# Side-chain recognition between a minibinder and an LprI domain protein

The target was a lysozyme inhibitor LprI N-terminal domain-containing protein from Sphingomonadales: MSHTRILPAALLLGLGVCYTASAASEAPQAKVSPSFNCAKARAGSIDKVICASPELSQLDRDMDEDYMRAMAETPRAMWPDILAEQREFIRSRNKCMGIKKQRHHCIAFAYESRIQRLADWIDGSWQE

The starting design was a helical minibinder of 64 residues: MPTADERFSYSLSLVAGVKRKRAARGETGPRGQRAVNEAARLLFEAPVNGRSIAELRALYERLA

A model of the two together, with the target as the first chain:
Amino acid sequence: MSHTRILPAALLLGLGVCYTASAASEAPQAKVSPSFNCAKARAGSIDKVICASPELSQLDRDMDEDYMRAMAETPRAMWPDILAEQREFIRSRNKCMGIKKQRHHCIAFAYESRIQRLADWIDGSWQE
Amino acid sequence: MPTADERFSYSLSLVAGVKRKRAARGETGPRGQRAVNEAARLLFEAPVNGRSIAELRALYERLA
């Protein structure tokens, strides 16, 4: 009954089709909102690009949740470093708008890289 | 003159190269993955900040 039961969640699989029915993952994804208000996204902005993409919206949501968790699980003395990294991520992500053919890939790469770094903050490996 | 898209594609190939070279040296555990992720971030940021192909190559040679 405690939240230490690893196995079912760690088996992870929508157990019904727990063998990797990867092809089934091509079904339309459920709508996921990013961490910001899409109704306020201006035409031509990166927010509009993110809002129009279920993949990028999910990445933004995941990144924001990890950012909040990194702050919560890291000593306050380190918060300026996490914040400075967040600002740099946003600047770099926004520069993807200067890329035309691979813009979506550029934005996704930026989010994935930030999520990987935030995981280092959360699991304490930043101390190593 | 390479376009921004071409520089970004080149940087992705360099990220793959760093991963391959470090794996060949046995750097495949969690510490190795963190080092690859850091190198990937730096290689990603360079083309979006306007770095040239030559600068990307030089950066790769330092990071690989």
């Amino acid at each position: 009954m405690s939240h230490t039961r690893i196995l079912p969640a760690a088996l992870l699989l929508g157990l019904g089709v727990c063998y990797t029915a990867s092809a089934a993952s091509e079904a339309p994804q459920a709508k996921v909102s990013p961490s910001f208000n899409c109704a306020k996204a201006r035409a031509g902005s990166i927010d509009k690009v993110i809002c129009a993409s279920p993949e990028l919206s999910q990445l933004d949501r995941d990144m924001d949740e990890d950012y909040m968790r990194a702050m919560a699980e890291t000593p306050r003395a380190m918060w300026p470093d996490i914040l400075a990294e967040q600002r740099e991520f946003i600047r770099s992500r926004n520069k993807c708008m200067g890329i035309k053919k691979q813009r979506h890939h550029c934005i996704a790469f930026a989010y994935e890289s930030r999520i990987q770094r935030l995981a280092d903050w959360i699991d304490g490996s930043w101390q190593e | 003159m390479p376009t921004a898209d071409e520089r970004f594609s080149y940087s992705l190939s360099l990220v793959a190269g760093v991963k391959r070279k470090r794996a060949a040296r046995g750097e495949t555990g969690p510490r190795g993955q963190r080092a690859v992720n850091e190198a990937a971030r730096l290689l990603f940021e360079a083309p979006v900040n306007g770095r040239s192909i030559a600068e990307l190559r030089a950066l790769y040679e330092r990071l690989a």

The site comprised target helices and the loop from Ile99 to Gln102. On the binder's first helix, Asp5 and Ser9 hydrogen-bonded to that loop, while Phe8 and Leu12 lay against a largely nonpolar surface that included target Ile99, Cys106 and Phe109. The binder's second helix added Phe44 to this patch and stretched from target Glu128 at one end to Lys95 at the other. All structures and effects described here were predicted rather than measured, and real binding may differ.

## The second helix and the target loop

The first step, Arg41Ser in the binder's second helix, lowered predicted affinity. Arginine had stood near target Arg117, an apparently unfavorable pairing of positive charges, whereas serine only grazed target Ser113. Any relief of repulsion may have been outweighed by serine's weaker preference for a helix. Arg41 was retained.

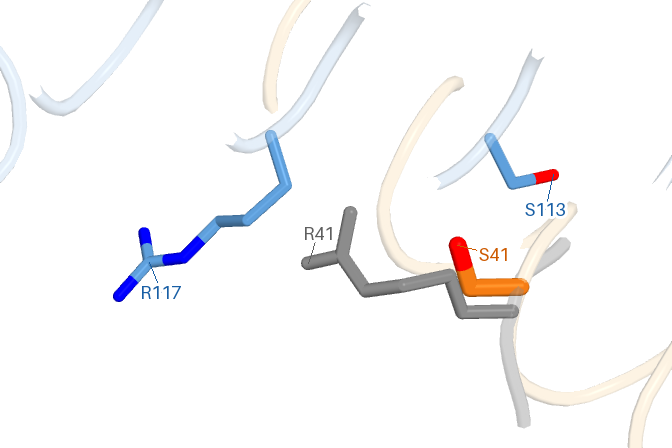
Arg41Ser near target Ser113 and Arg117, with the old side chain in gray, the new one in orange and target residues in blue. Dashes in these pictures mark polar contacts in a single prediction; a bond that most other predictions lack is treated as absent in the text.

With Val48Ile, at the end of the same helix, computed binding went up sharply. Valine had rested against target Lys95, and isoleucine reached Ser92 as well, suggesting that its extra carbon filled the space better. Binder Glu45 and Arg34 gained hydrogen bonds to target Ser92 and Ser125, respectively, although binder Asn37 lost its bond to Gln116 and Phe44 its contact with Cys96. This became the best design so far.

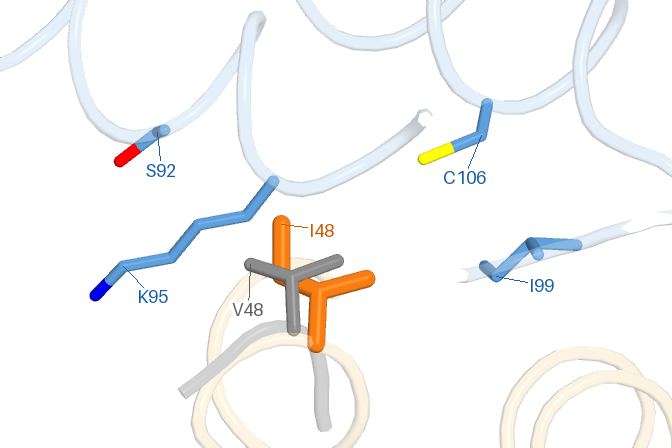
Val48Ile with target Ser92, Lys95, Ile99 and Cys106.

Asp5Glu, in the first helix, was expected to reduce affinity greatly. Both acids hydrogen-bonded to the backbone of target Lys100, Lys101 and Gln102, so the local contacts offered little explanation. The longer side chain may have shifted the binder: its Phe8 left target His105 and its Arg34 lost the bond to Ser125, while its Asn37 regained the bond to Gln116. Aspartate stayed.

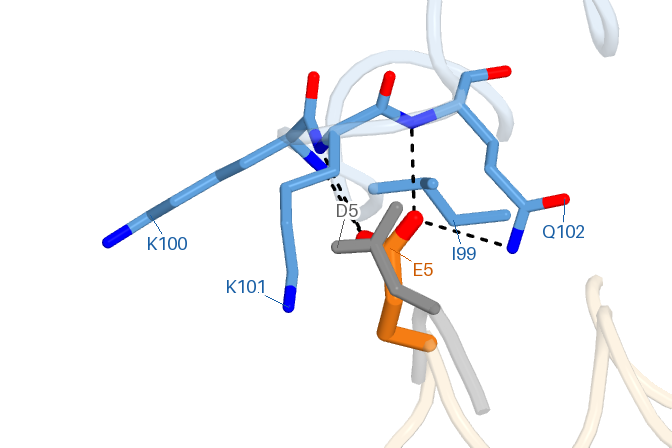
Asp5Glu beside the target loop from Ile99 to Gln102.

Predicted affinity was much lower after Arg41Leu. In the best design so far, binder Arg41 merely brushed target Ser113, and leucine did the same. The bond from binder Arg34 to target Ser125 disappeared, but nothing at position 41 itself accounted for so large an effect. The mutation was discarded.

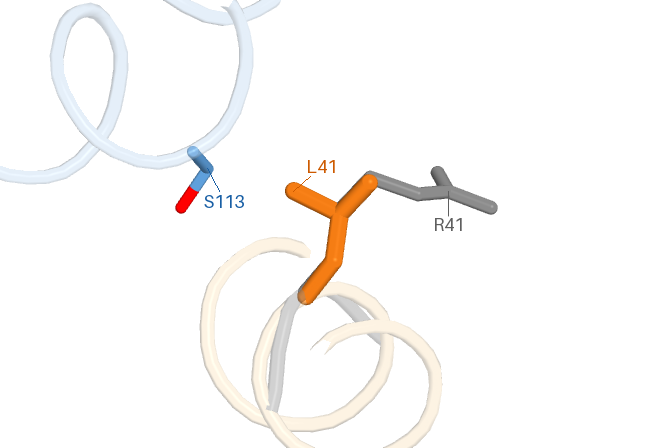
Arg41Leu next to target Ser113.

The next step, Arg34Asn near the start of the second helix, sent computed binding steeply down. Arginine had lain against target Asp120 and Ser125, hydrogen-bonded to the latter and formed a salt bridge with Glu128. Asparagine managed only a hydrogen bond to the Ser125 backbone, probably lacking the reach and charge that suited this acidic edge. Arg34 was kept.

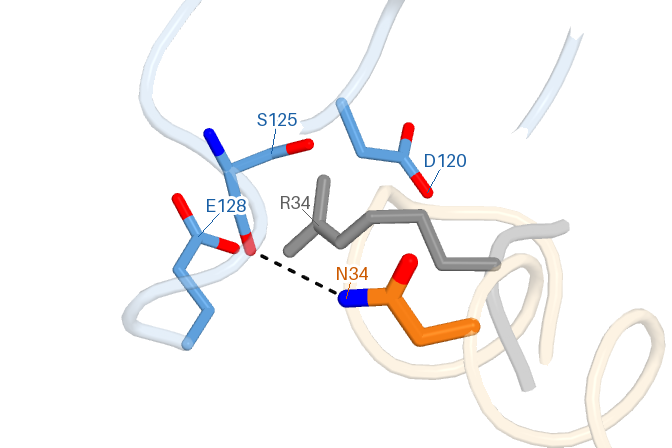
Arg34Asn with target Asp120, Ser125 and Glu128.

## The nonpolar patch

Phe8Ser, in the first helix, caused a large decrease in predicted affinity. The ring had nestled among target Ile99, Gln102, His105 and Cys106, and with serine the binder could no longer be placed reliably on the target. A small hydroxyl side chain presumably could not replace the broad surface buried by phenylalanine, which remained in the design.

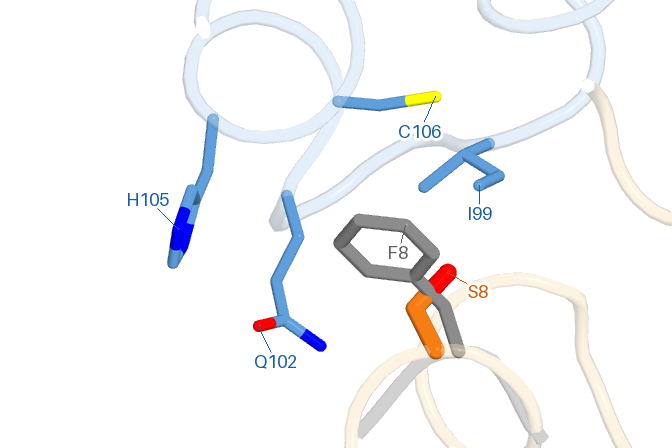
Phe8Ser, overlaid on the earlier design's pose, with target Ile99, Gln102, His105 and Cys106.

One helical turn along, Leu12Ile gave lower predicted affinity. Both isomers touched target His105 and Phe109, though the distant bond from binder Arg34 to target Ser125 was again lost. Isoleucine branches closer to the backbone and may have fitted the helix or these rings less comfortably, but the contacts did not settle the cause. Leucine was retained.

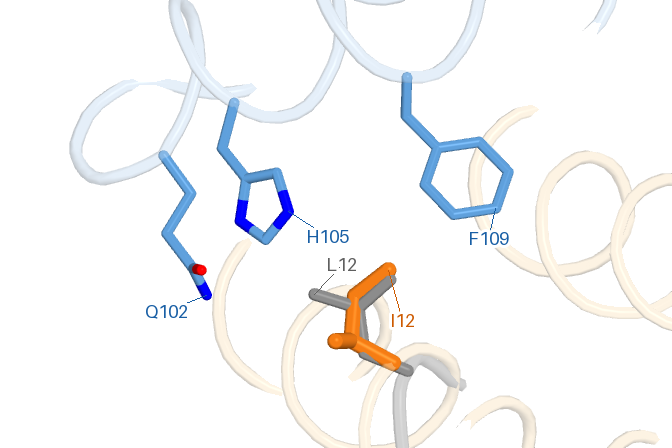
Leu12Ile facing target Gln102, His105 and Phe109.

Computed binding went down a long way with Ile48Tyr, at the end of the second helix. Tyrosine kept the contact with target Lys95 but exchanged Ser92 for Ile99, which binder Ala4 now also touched. The long, rigid phenol was perhaps unable to occupy the space that suited a compact aliphatic group. Ile48 stayed.

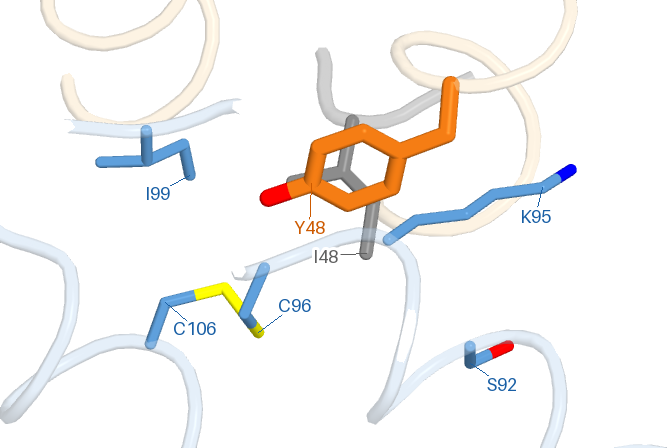
Ile48Tyr among target Ser92, Lys95, Cys96, Ile99 and Cys106.

At the neighboring position, Pro47Phe was expected to enhance affinity greatly. Proline had made no lasting contact with the target, whereas phenylalanine settled against Ile99, taking over that contact from binder Phe8. Binder Ile48 now reached target Cys96, and binder Arg41 lay against target Arg117 despite their like charges. Covering a nonpolar side chain and removing a proline from a helix could both have contributed.

The bond from binder Arg34 to target Ser125 vanished here too, making its loss a doubtful explanation for the earlier declines. The variant carrying Phe47 and Ile48 became the best design so far.

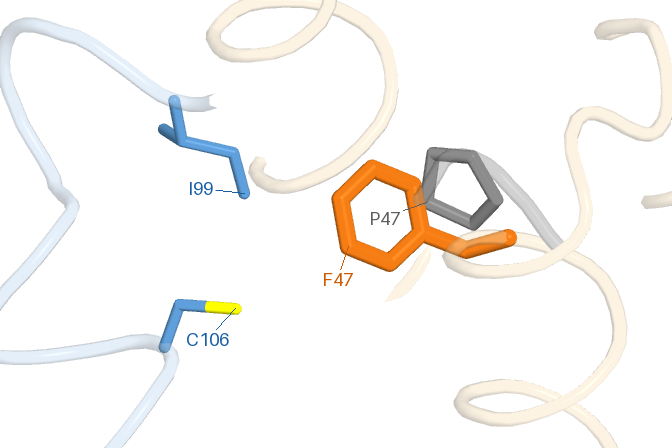
Pro47Phe with target Ile99 and Cys106.

## Around the rim of the site

Asn37His, in the middle of the second helix, left predicted affinity about the same. Either side chain rested against target Gln116, so the imidazole apparently supplied nothing that the amide lacked. The mutation was not carried forward.

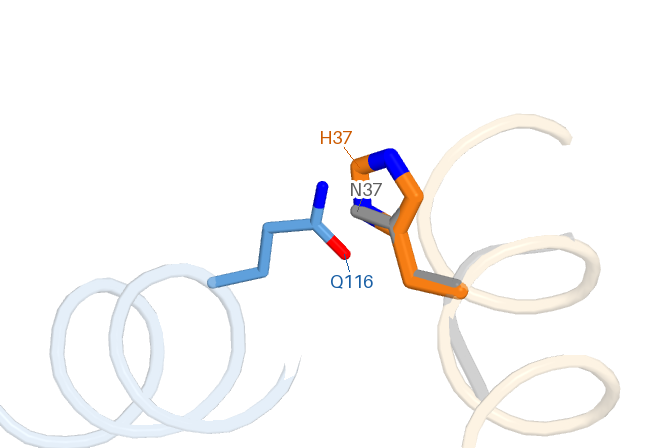
Asn37His beside target Gln116.

Ile48Val restored the starting residue, and computed binding hardly moved. Valine touched target Ser92 and Lys95 but not Cys96, which was picked up by binder Phe44, while binder Phe8 returned to target Ile99. The same difference of one carbon had mattered greatly alongside Pro47. With Phe47 present, the surrounding residues seemed able to compensate. The design kept isoleucine.

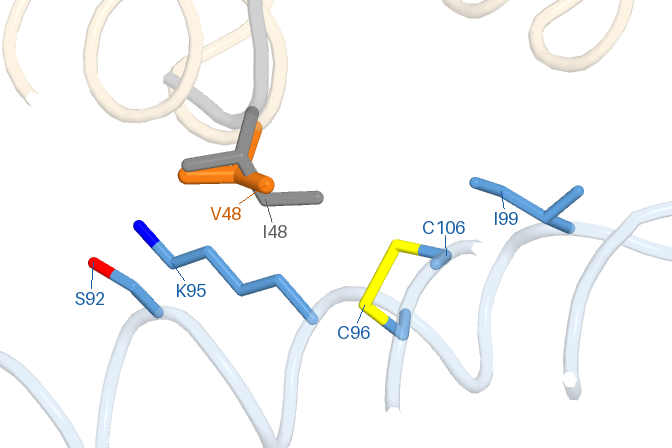
Ile48Val among target Ser92, Lys95, Cys96, Ile99 and Cys106.

Predicted affinity was essentially unchanged by Arg31Ile, at the start of the second helix. Arginine had formed a salt bridge with target Glu128, and isoleucine found no regular partner. Ion pairs at the edge of an interface compete with water, which may explain why this one counted for little. Arg31 remained.

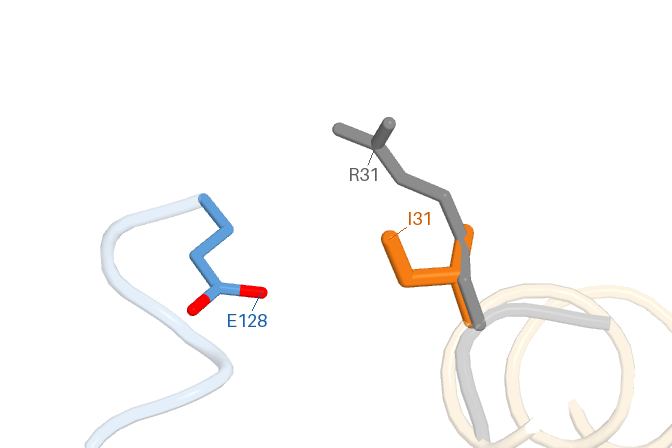
Arg31Ile near target Glu128.

In the third helix, Ala54Glu had no appreciable effect on computed binding. Neither residue made sustained contact with the target, so the added charge probably had nothing there to attract or repel. Alanine was kept.

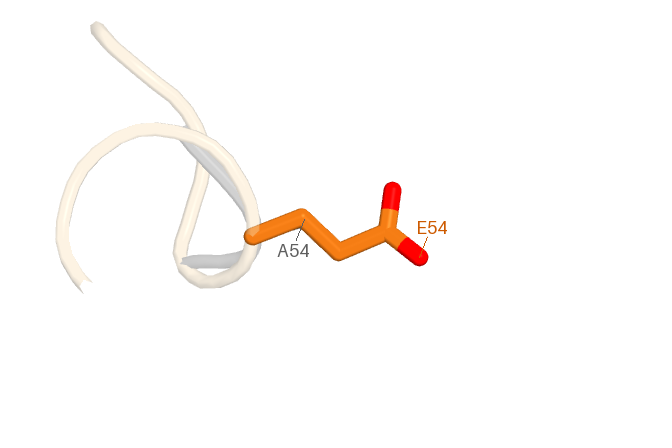
Ala54Glu, with no target residue close enough to be drawn.

Asp5Glu was then tried again in the first helix, and predicted affinity held steady. Glutamate preserved the hydrogen bonds to the backbone of target Lys100 and Lys101, lost the one to the Gln102 backbone and added contact with Ile99. Its own backbone still bonded to Gln102. Only Pro47Phe distinguished this design from the earlier Glu5 variant, suggesting that Phe47 made the interface more tolerant of the longer acid. Asp5 stayed.

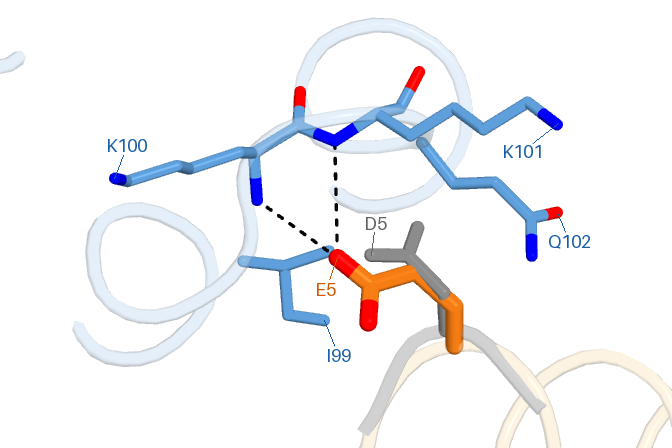
Asp5Glu with target Ile99, Lys100, Lys101 and Gln102.

Glu45Leu, in the second helix, was expected neither to enhance nor to reduce affinity noticeably. Glutamate's hydrogen bond to target Ser92 gave way to packing between leucine and target Glu88. The two interactions may have been of similar, modest value, and the mutation was set aside.

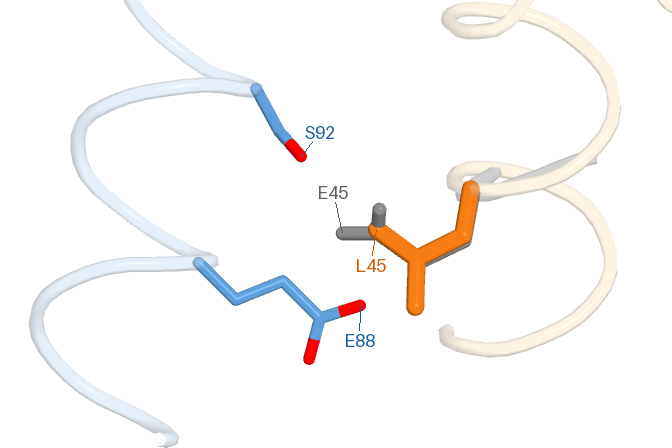
Glu45Leu near target Glu88 and Ser92.

Reversing the charge at that position with Glu45Arg also left computed binding level. In place of the bond to target Ser92, arginine lay against target Glu88 and formed a salt bridge with it. Acidic, nonpolar and basic residues had thus fared alike, as might be expected at a partly solvated position. Glu45 was retained.

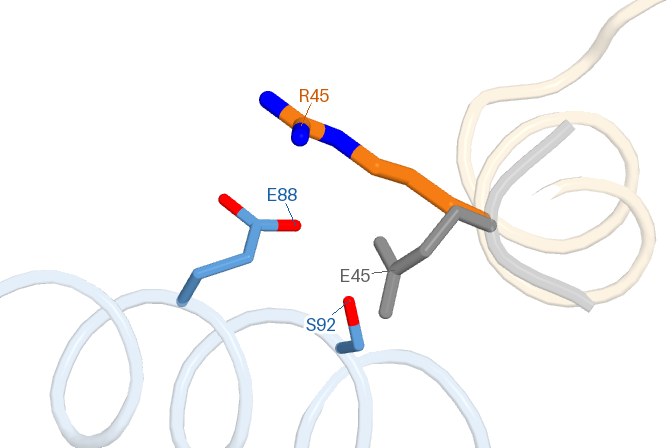
Glu45Arg near target Glu88 and Ser92.

## The interface as a whole

The best design overall carried Pro47Phe and Val48Ile, with a confidently modelled interface and much higher predicted affinity than the start: MPTADERFSYSLSLVAGVKRKRAARGETGPRGQRAVNEAARLLFEAFINGRSIAELRALYERLA

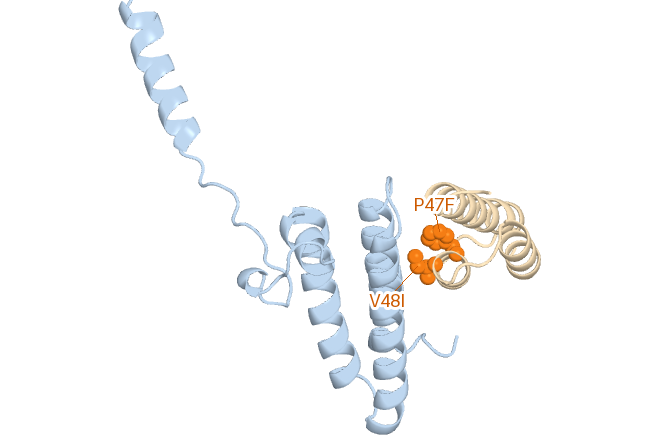
The final complex, with the target in pale blue, the binder in pale orange and the side chains that differ from the start as orange spheres.

The predictions favored a binder that covered the target's nonpolar patch with well-fitted hydrophobic side chains. These were Phe8 against target His105 and Cys106, Phe47 against Ile99, leucine rather than isoleucine at position 12 against Phe109, and a compact aliphatic residue at 48 against Ser92 and Lys95. Isoleucine was the safer choice there, although valine served equally once Phe47 was present. Binder Phe44 also lay on this patch but was never varied.

Around that core, the predictions favored an acid at binder position 5 to engage the target loop's backbone, most dependably aspartate, and arginine at 34 and 41. They disfavored serine at 8, tyrosine at 48, asparagine at 34, and serine or leucine at 41, even though Arg41 sat near a like charge. The changes tried at 31, 37, 45 and 54 mattered little, including those that made or broke a peripheral salt bridge.